# A nanobody against a Pseudomonas DUF3077 protein

The target is a DUF3077 domain-containing protein from Pseudomonas, and the sequence here may be just one domain of it.

Target sequence: MTHDLDSWTTVGTETCHDLYRIKPGVHVERAFQELSALLSMVRHLTQQADKNDDPVALEAARYLSALARALGTDIESGKALRDAIH

The site has a helical face, made of T73, E76, S77, A80, L81, A84 and I85, and a loop region that includes T9 to E14, R21, P24 and G25. The binder is a 123-residue nanobody.

Starting nanobody: QVQLVESGGGLVQAGGSLRLSCAASGFTSSNNAMGWYRQAPGKEREFVAAIMRSSGYTYYADSVKGRFTISRDNAKNTVYLQMNSLKPEDTAVYYCAVFIISFGDPVTVTIYWGQGTQVTVSS

Residues are numbered sequentially along each chain, not by an antibody scheme. All structures and binding outcomes here are computed, and none has been measured.

## Where the CDRs meet loops and helix

The nanobody's Y57, in CDR2, rests against target P24 and G25. Is Y57→A likely to harm binding? Yes, the prediction is weaker than for the starting design, and the variant has no reliable pose. Alanine's methyl group is probably too small to replace a ring lying across that loop.

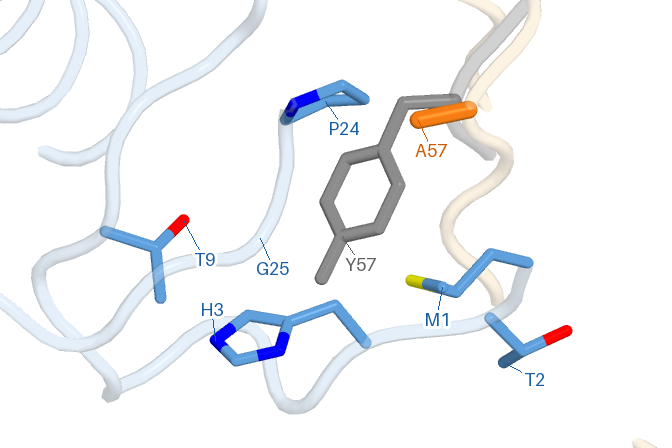
Y57→A overlaid on the earlier pose near target T9, P24 and G25, with the old side chain gray, the new one orange and target residues blue. Each close-up shows one of several predicted models, with close polar atoms joined by dashes; the text follows the consensus of the predictions, so the two can differ.

In CDR1, N31 grazes target T13, while F99 in CDR3 packs against target L81, A84 and I85. True or false: N31→Y/F99→R would cost the binder some binding? True, and the predicted loss is large. The model cannot place the variant with confidence. A charged arginine on that hydrophobic patch is a plausible cause, but the two mutations can't be separated.

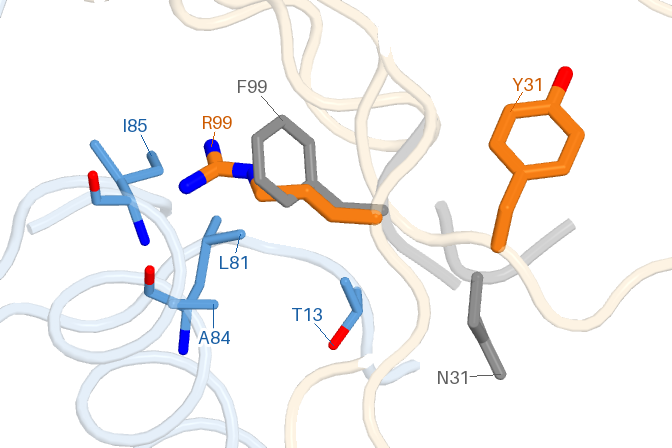
N31→Y/F99→R overlaid on the earlier pose, with target T13, L81, A84 and I85.

CDR2's A50 has no consistent target contact, while Y57 covers target P24 and G25. Is A50→I/Y57→L a stronger or weaker binder than the starting design? Much weaker, the model predicts, again without a dependable pose. Added bulk at 50, the missing ring at 57, or both could be responsible.

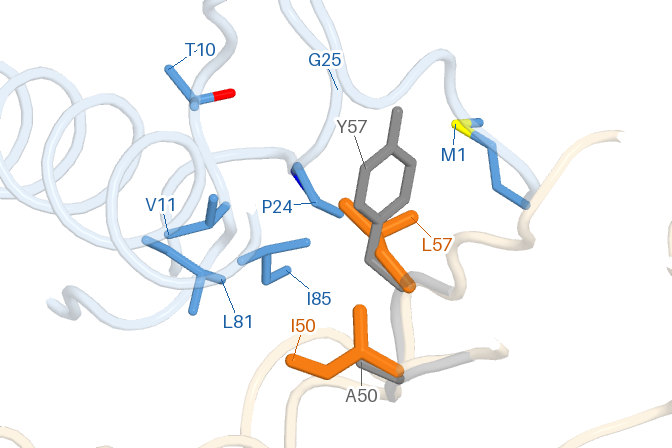
A50→I/Y57→L overlaid on the earlier pose, with target V11, P24, G25, L81 and I85.

## Along the helical face

P106, in CDR3, only brushes target E76. Would P106→Q bind less well than the starting design? No, it is predicted to bind better, and it becomes the best design so far. Glutamine also just brushes E76. Elsewhere, the binder's V107 gains target A80, while its F47 and F103 lose target L5 and E14, respectively. Removing proline's backbone constraint may let CDR3 settle more comfortably on the helix.

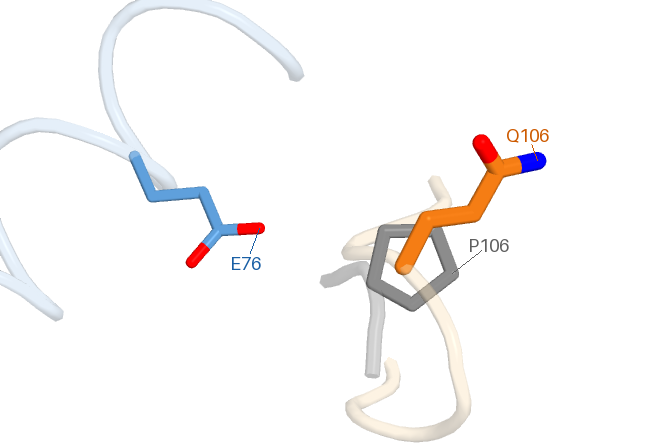
P106→Q beside target E76.

Y59, in CDR2, lies against target L81 and I85. Is Y59→M likely to be harmful? No, it brings a large predicted gain and is carried forward with Q106. Methionine keeps only the L81 contact, but the binder's A33 now reaches L81 too, and Y57 adds a hydrogen bond to target T9 and packing against V11. A slimmer, flexible side chain may let its neighbors sit closer to the target.

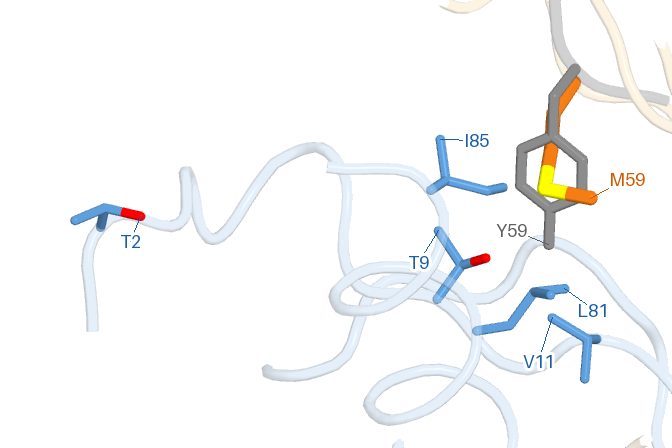
Y59→M with target T9, V11, L81 and I85.

## Side chains around V11 and L81

The binder's Y57 now hydrogen-bonds to target T9 and covers V11, P24 and G25. True or false: Y57→I would give up some binding? True, a great deal by the model's estimate. Isoleucine only skims T9 and G25, and the pose shifts. The binder's S55 loses its hold on target V11 and G12, and M59 leaves L81. Hydrophobicity alone seems a poor substitute for a flat ring tipped with a hydroxyl.

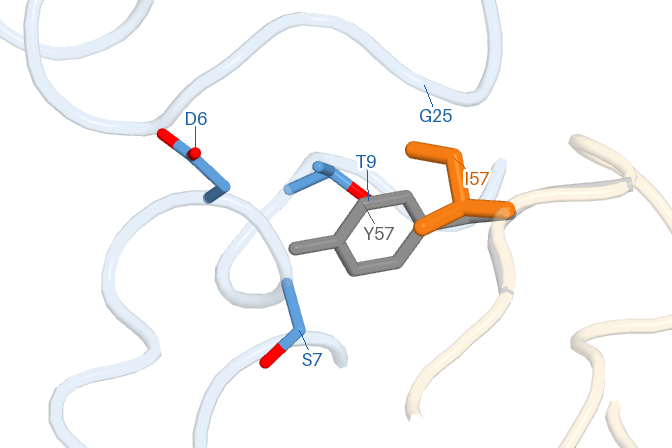
Y57→I near target T9 and G25, with the old binder overlaid on the new pose.

V107, in CDR3, packs against target E76 and A80. Is V107→T stronger or weaker than the best design so far? Neither: the predictions are about level, so valine stays. Threonine keeps both contacts and hydrogen-bonds to E76, while the binder's Y37 and I101 pick up packing on target I85 and S77, respectively. The new bond may only repay the cost of taking those polar groups out of water.

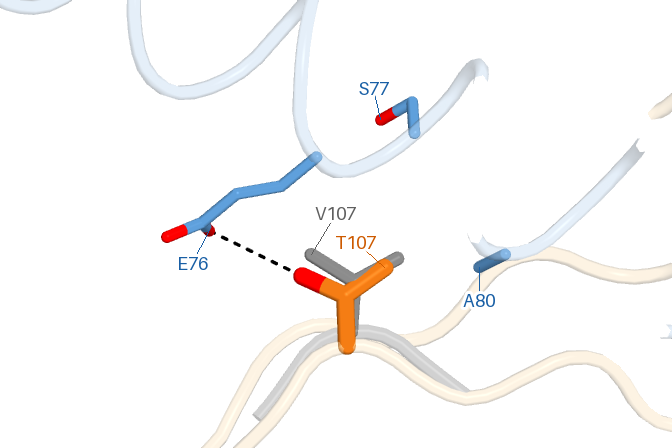
V107→T with target E76, S77 and A80.

The binder's F99 sits on target L81, A84 and I85. Would F99→Y bind less well than the best design so far? Yes, far less well in the prediction. Tyrosine touches the same residues, so the contacts don't explain the drop. One possibility is that its hydroxyl ends up in a greasy spot without a partner.

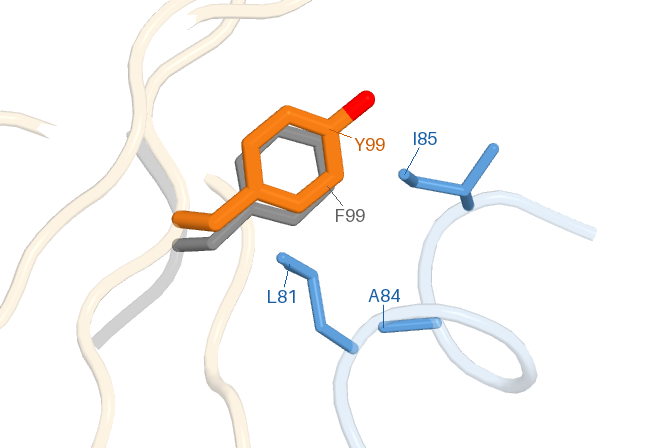
F99→Y against target L81, A84 and I85.

A33, in CDR1, touches target L81. Is A33→V likely to hurt? Yes, the predicted damage is severe, and no trustworthy pose emerges. The space next to L81 probably fits a methyl group but not a branched side chain.

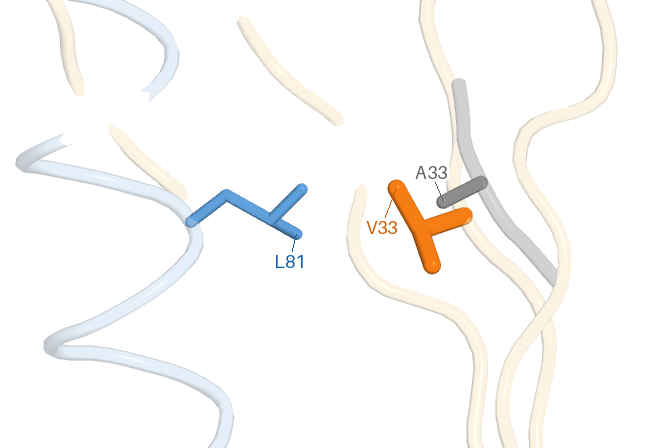
A33→V next to target L81.

## The target loops and the rim of the site

The binder's Y57 spans target T9, V11, P24 and G25. True or false: Y57→S would sacrifice binding? True, with a large computed loss. Serine makes no lasting contact and the pose moves. The binder's M52 and S55 let go of target V11 and S55 also leaves G12, while N32 lands on target L81, and A50 and M52 on I85. A hydroxyl on so short a side chain apparently cannot anchor CDR2 to the loops.

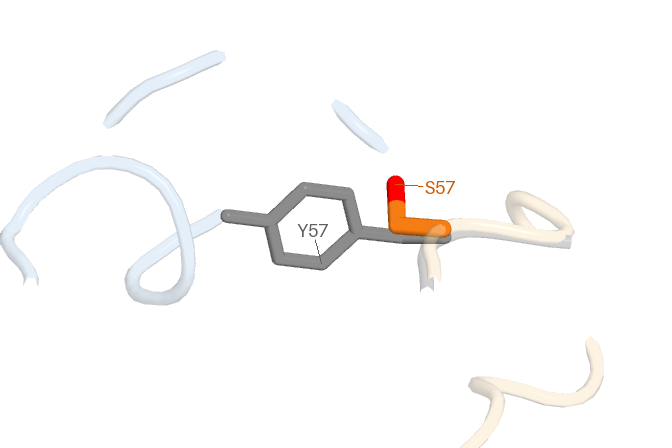
Y57→S with the old binder overlaid on the new pose, where no target residue is near enough to be drawn.

S54, in CDR2, lightly touches target G12 and R21, and F103, in CDR3, packs against target T73. Is S54→D/F103→I stronger or weaker than the best design so far? Stronger, according to the model, so both mutations join M59 and Q106. Aspartate only grazes R21, and isoleucine keeps T73. Charge attraction to the arginine or a neater fit at T73 could help, but neither mutation can take the credit alone.

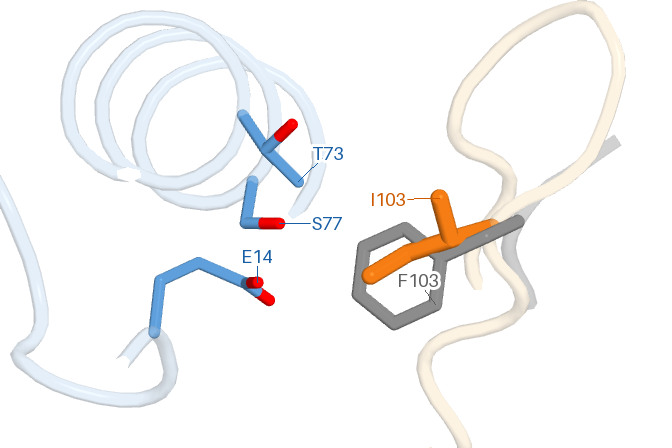
F103→I with target E14, T73 and S77.

The binder's new D54 sits at the fringe of target R21. Would D54→T bind less well than the best design so far? Yes, it is expected to be weaker, and aspartate stays. Threonine brushes G12 and R21, much as serine did. That fits the idea that a negative charge near R21 is useful even without close contact.

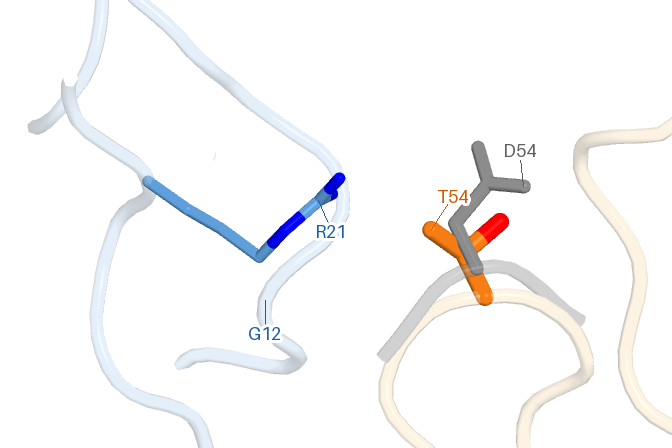
D54→T near target G12 and R21.

## Across CDR2 and CDR3

The binder's Y57 holds target T9, V11, P24 and G25, and its V109, in CDR3, packs against A80 and A84. Is Y57→L/V109→L likely to be harmful? Yes, predicted binding falls sharply. L57 keeps V11 and P24 but loses G25 and the bond to T9. L109 adds target L81, and the binder's Y37 bonds to the backbone of A84, yet M52, F99 and V107 lose target L81, I85 and A80, respectively. The other results at 57 make the lost tyrosine a suspect, though the larger residue at 109 may also crowd the helix.

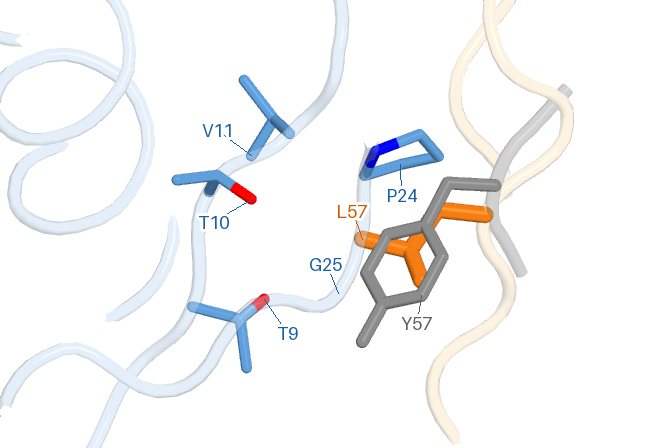
Y57→L with target T9, V11, P24 and G25.

S55, in CDR2, hydrogen-bonds to the backbone of target V11 and packs against G12 and P24. True or false: S55→G would weaken binding? True, as modelled. Glycine loses those contacts and merely skims target R21. Serine's small hydroxyl-bearing side chain probably pins this turn to the target loop.

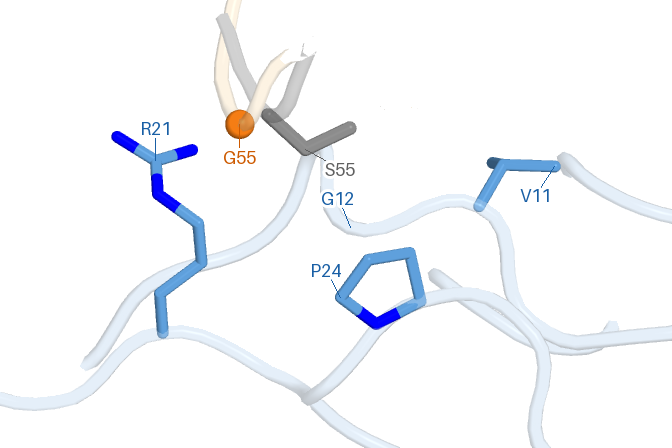
S55→G with target V11, G12, R21 and P24.

In this design, the binder's F99 contacts target L81 and I85, and I103 contacts T73. Is F99→H/I103→F stronger or weaker than the best design so far? Weaker, the model says. Histidine keeps only L81, while the restored phenylalanine still meets T73. The binder's Y37 loses its bond to the I85 backbone, M52 leaves L81, and V107 leaves target S77. A more polar ring at 99 may suit the patch poorly, though the reversal at 103 could contribute.

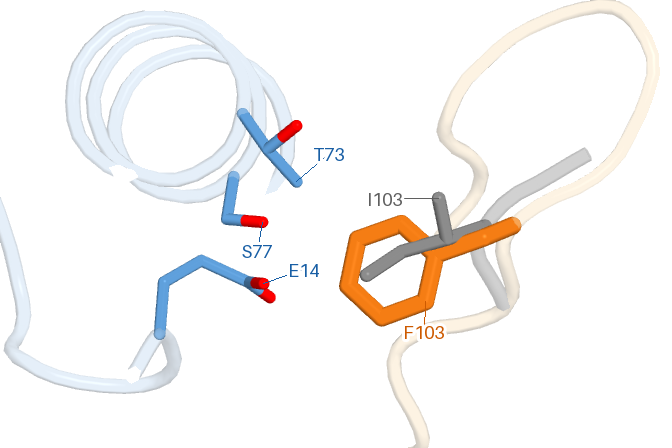
I103→F with target E14, T73 and S77.

The binder's Y57 still bonds to target T9 and lies over V11, P24 and G25. Would Y57→A, in this background, bind less well than the best design so far? Yes, predicted binding drops, as it did in the starting design. Alanine retains only P24, presumably lacking the reach for the rest. The contacts don't settle why it costs less than isoleucine or serine did.

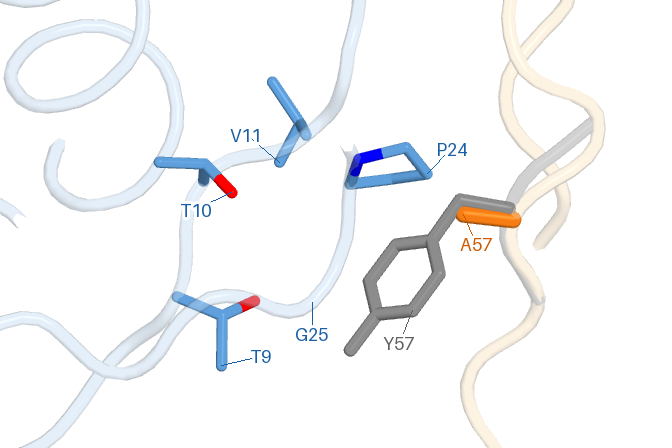
Y57→A with target T9, V11, P24 and G25.

## What this target wants

The best design overall carries S54→D/Y59→M/F103→I/P106→Q. It is predicted to bind far better than the start, and its modelled interface is confident.

Final nanobody: QVQLVESGGGLVQAGGSLRLSCAASGFTSSNNAMGWYRQAPGKEREFVAAIMRDSGYTMYADSVKGRFTISRDNAKNTVYLQMNSLKPEDTAVYYCAVFIISIGDQVTVTIYWGQGTQVTVSS

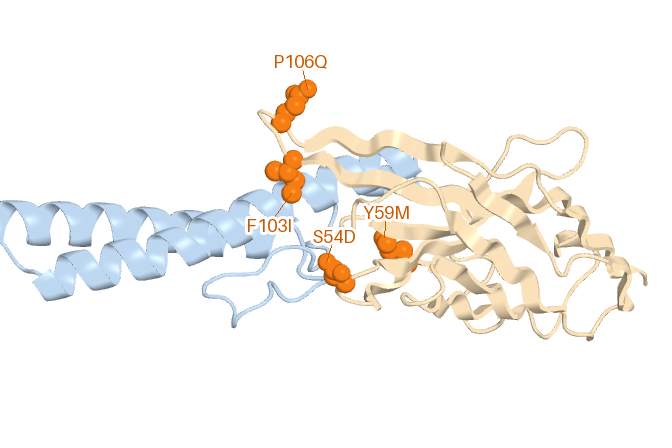
The whole final complex, with the target pale blue, the binder pale orange and the side chains that differ from the start as orange spheres.

On the target loops, the predictions favor tyrosine at binder position 57, bonding to T9 and covering V11, P24 and G25. They also favor serine at 55 for the V11 backbone, and aspartate over threonine at 54, near R21.

On the helix, they favor hydrophobic side chains of the right size: phenylalanine at 99 over target L81 and I85, flexible methionine at 59, and small alanine at 33. The binder's M52, Y37 and F47 also contact this patch, and V109 and I111 meet target A84, though none of these was tested alone. Glutamine beats proline at 106, valine and threonine do about equally well at 107, and isoleucine at 103 is supported only in paired mutations.

The predictions argue against replacing Y57 with a small or aliphatic residue, stripping the side chain from 55, enlarging 33 or adding polarity at 99.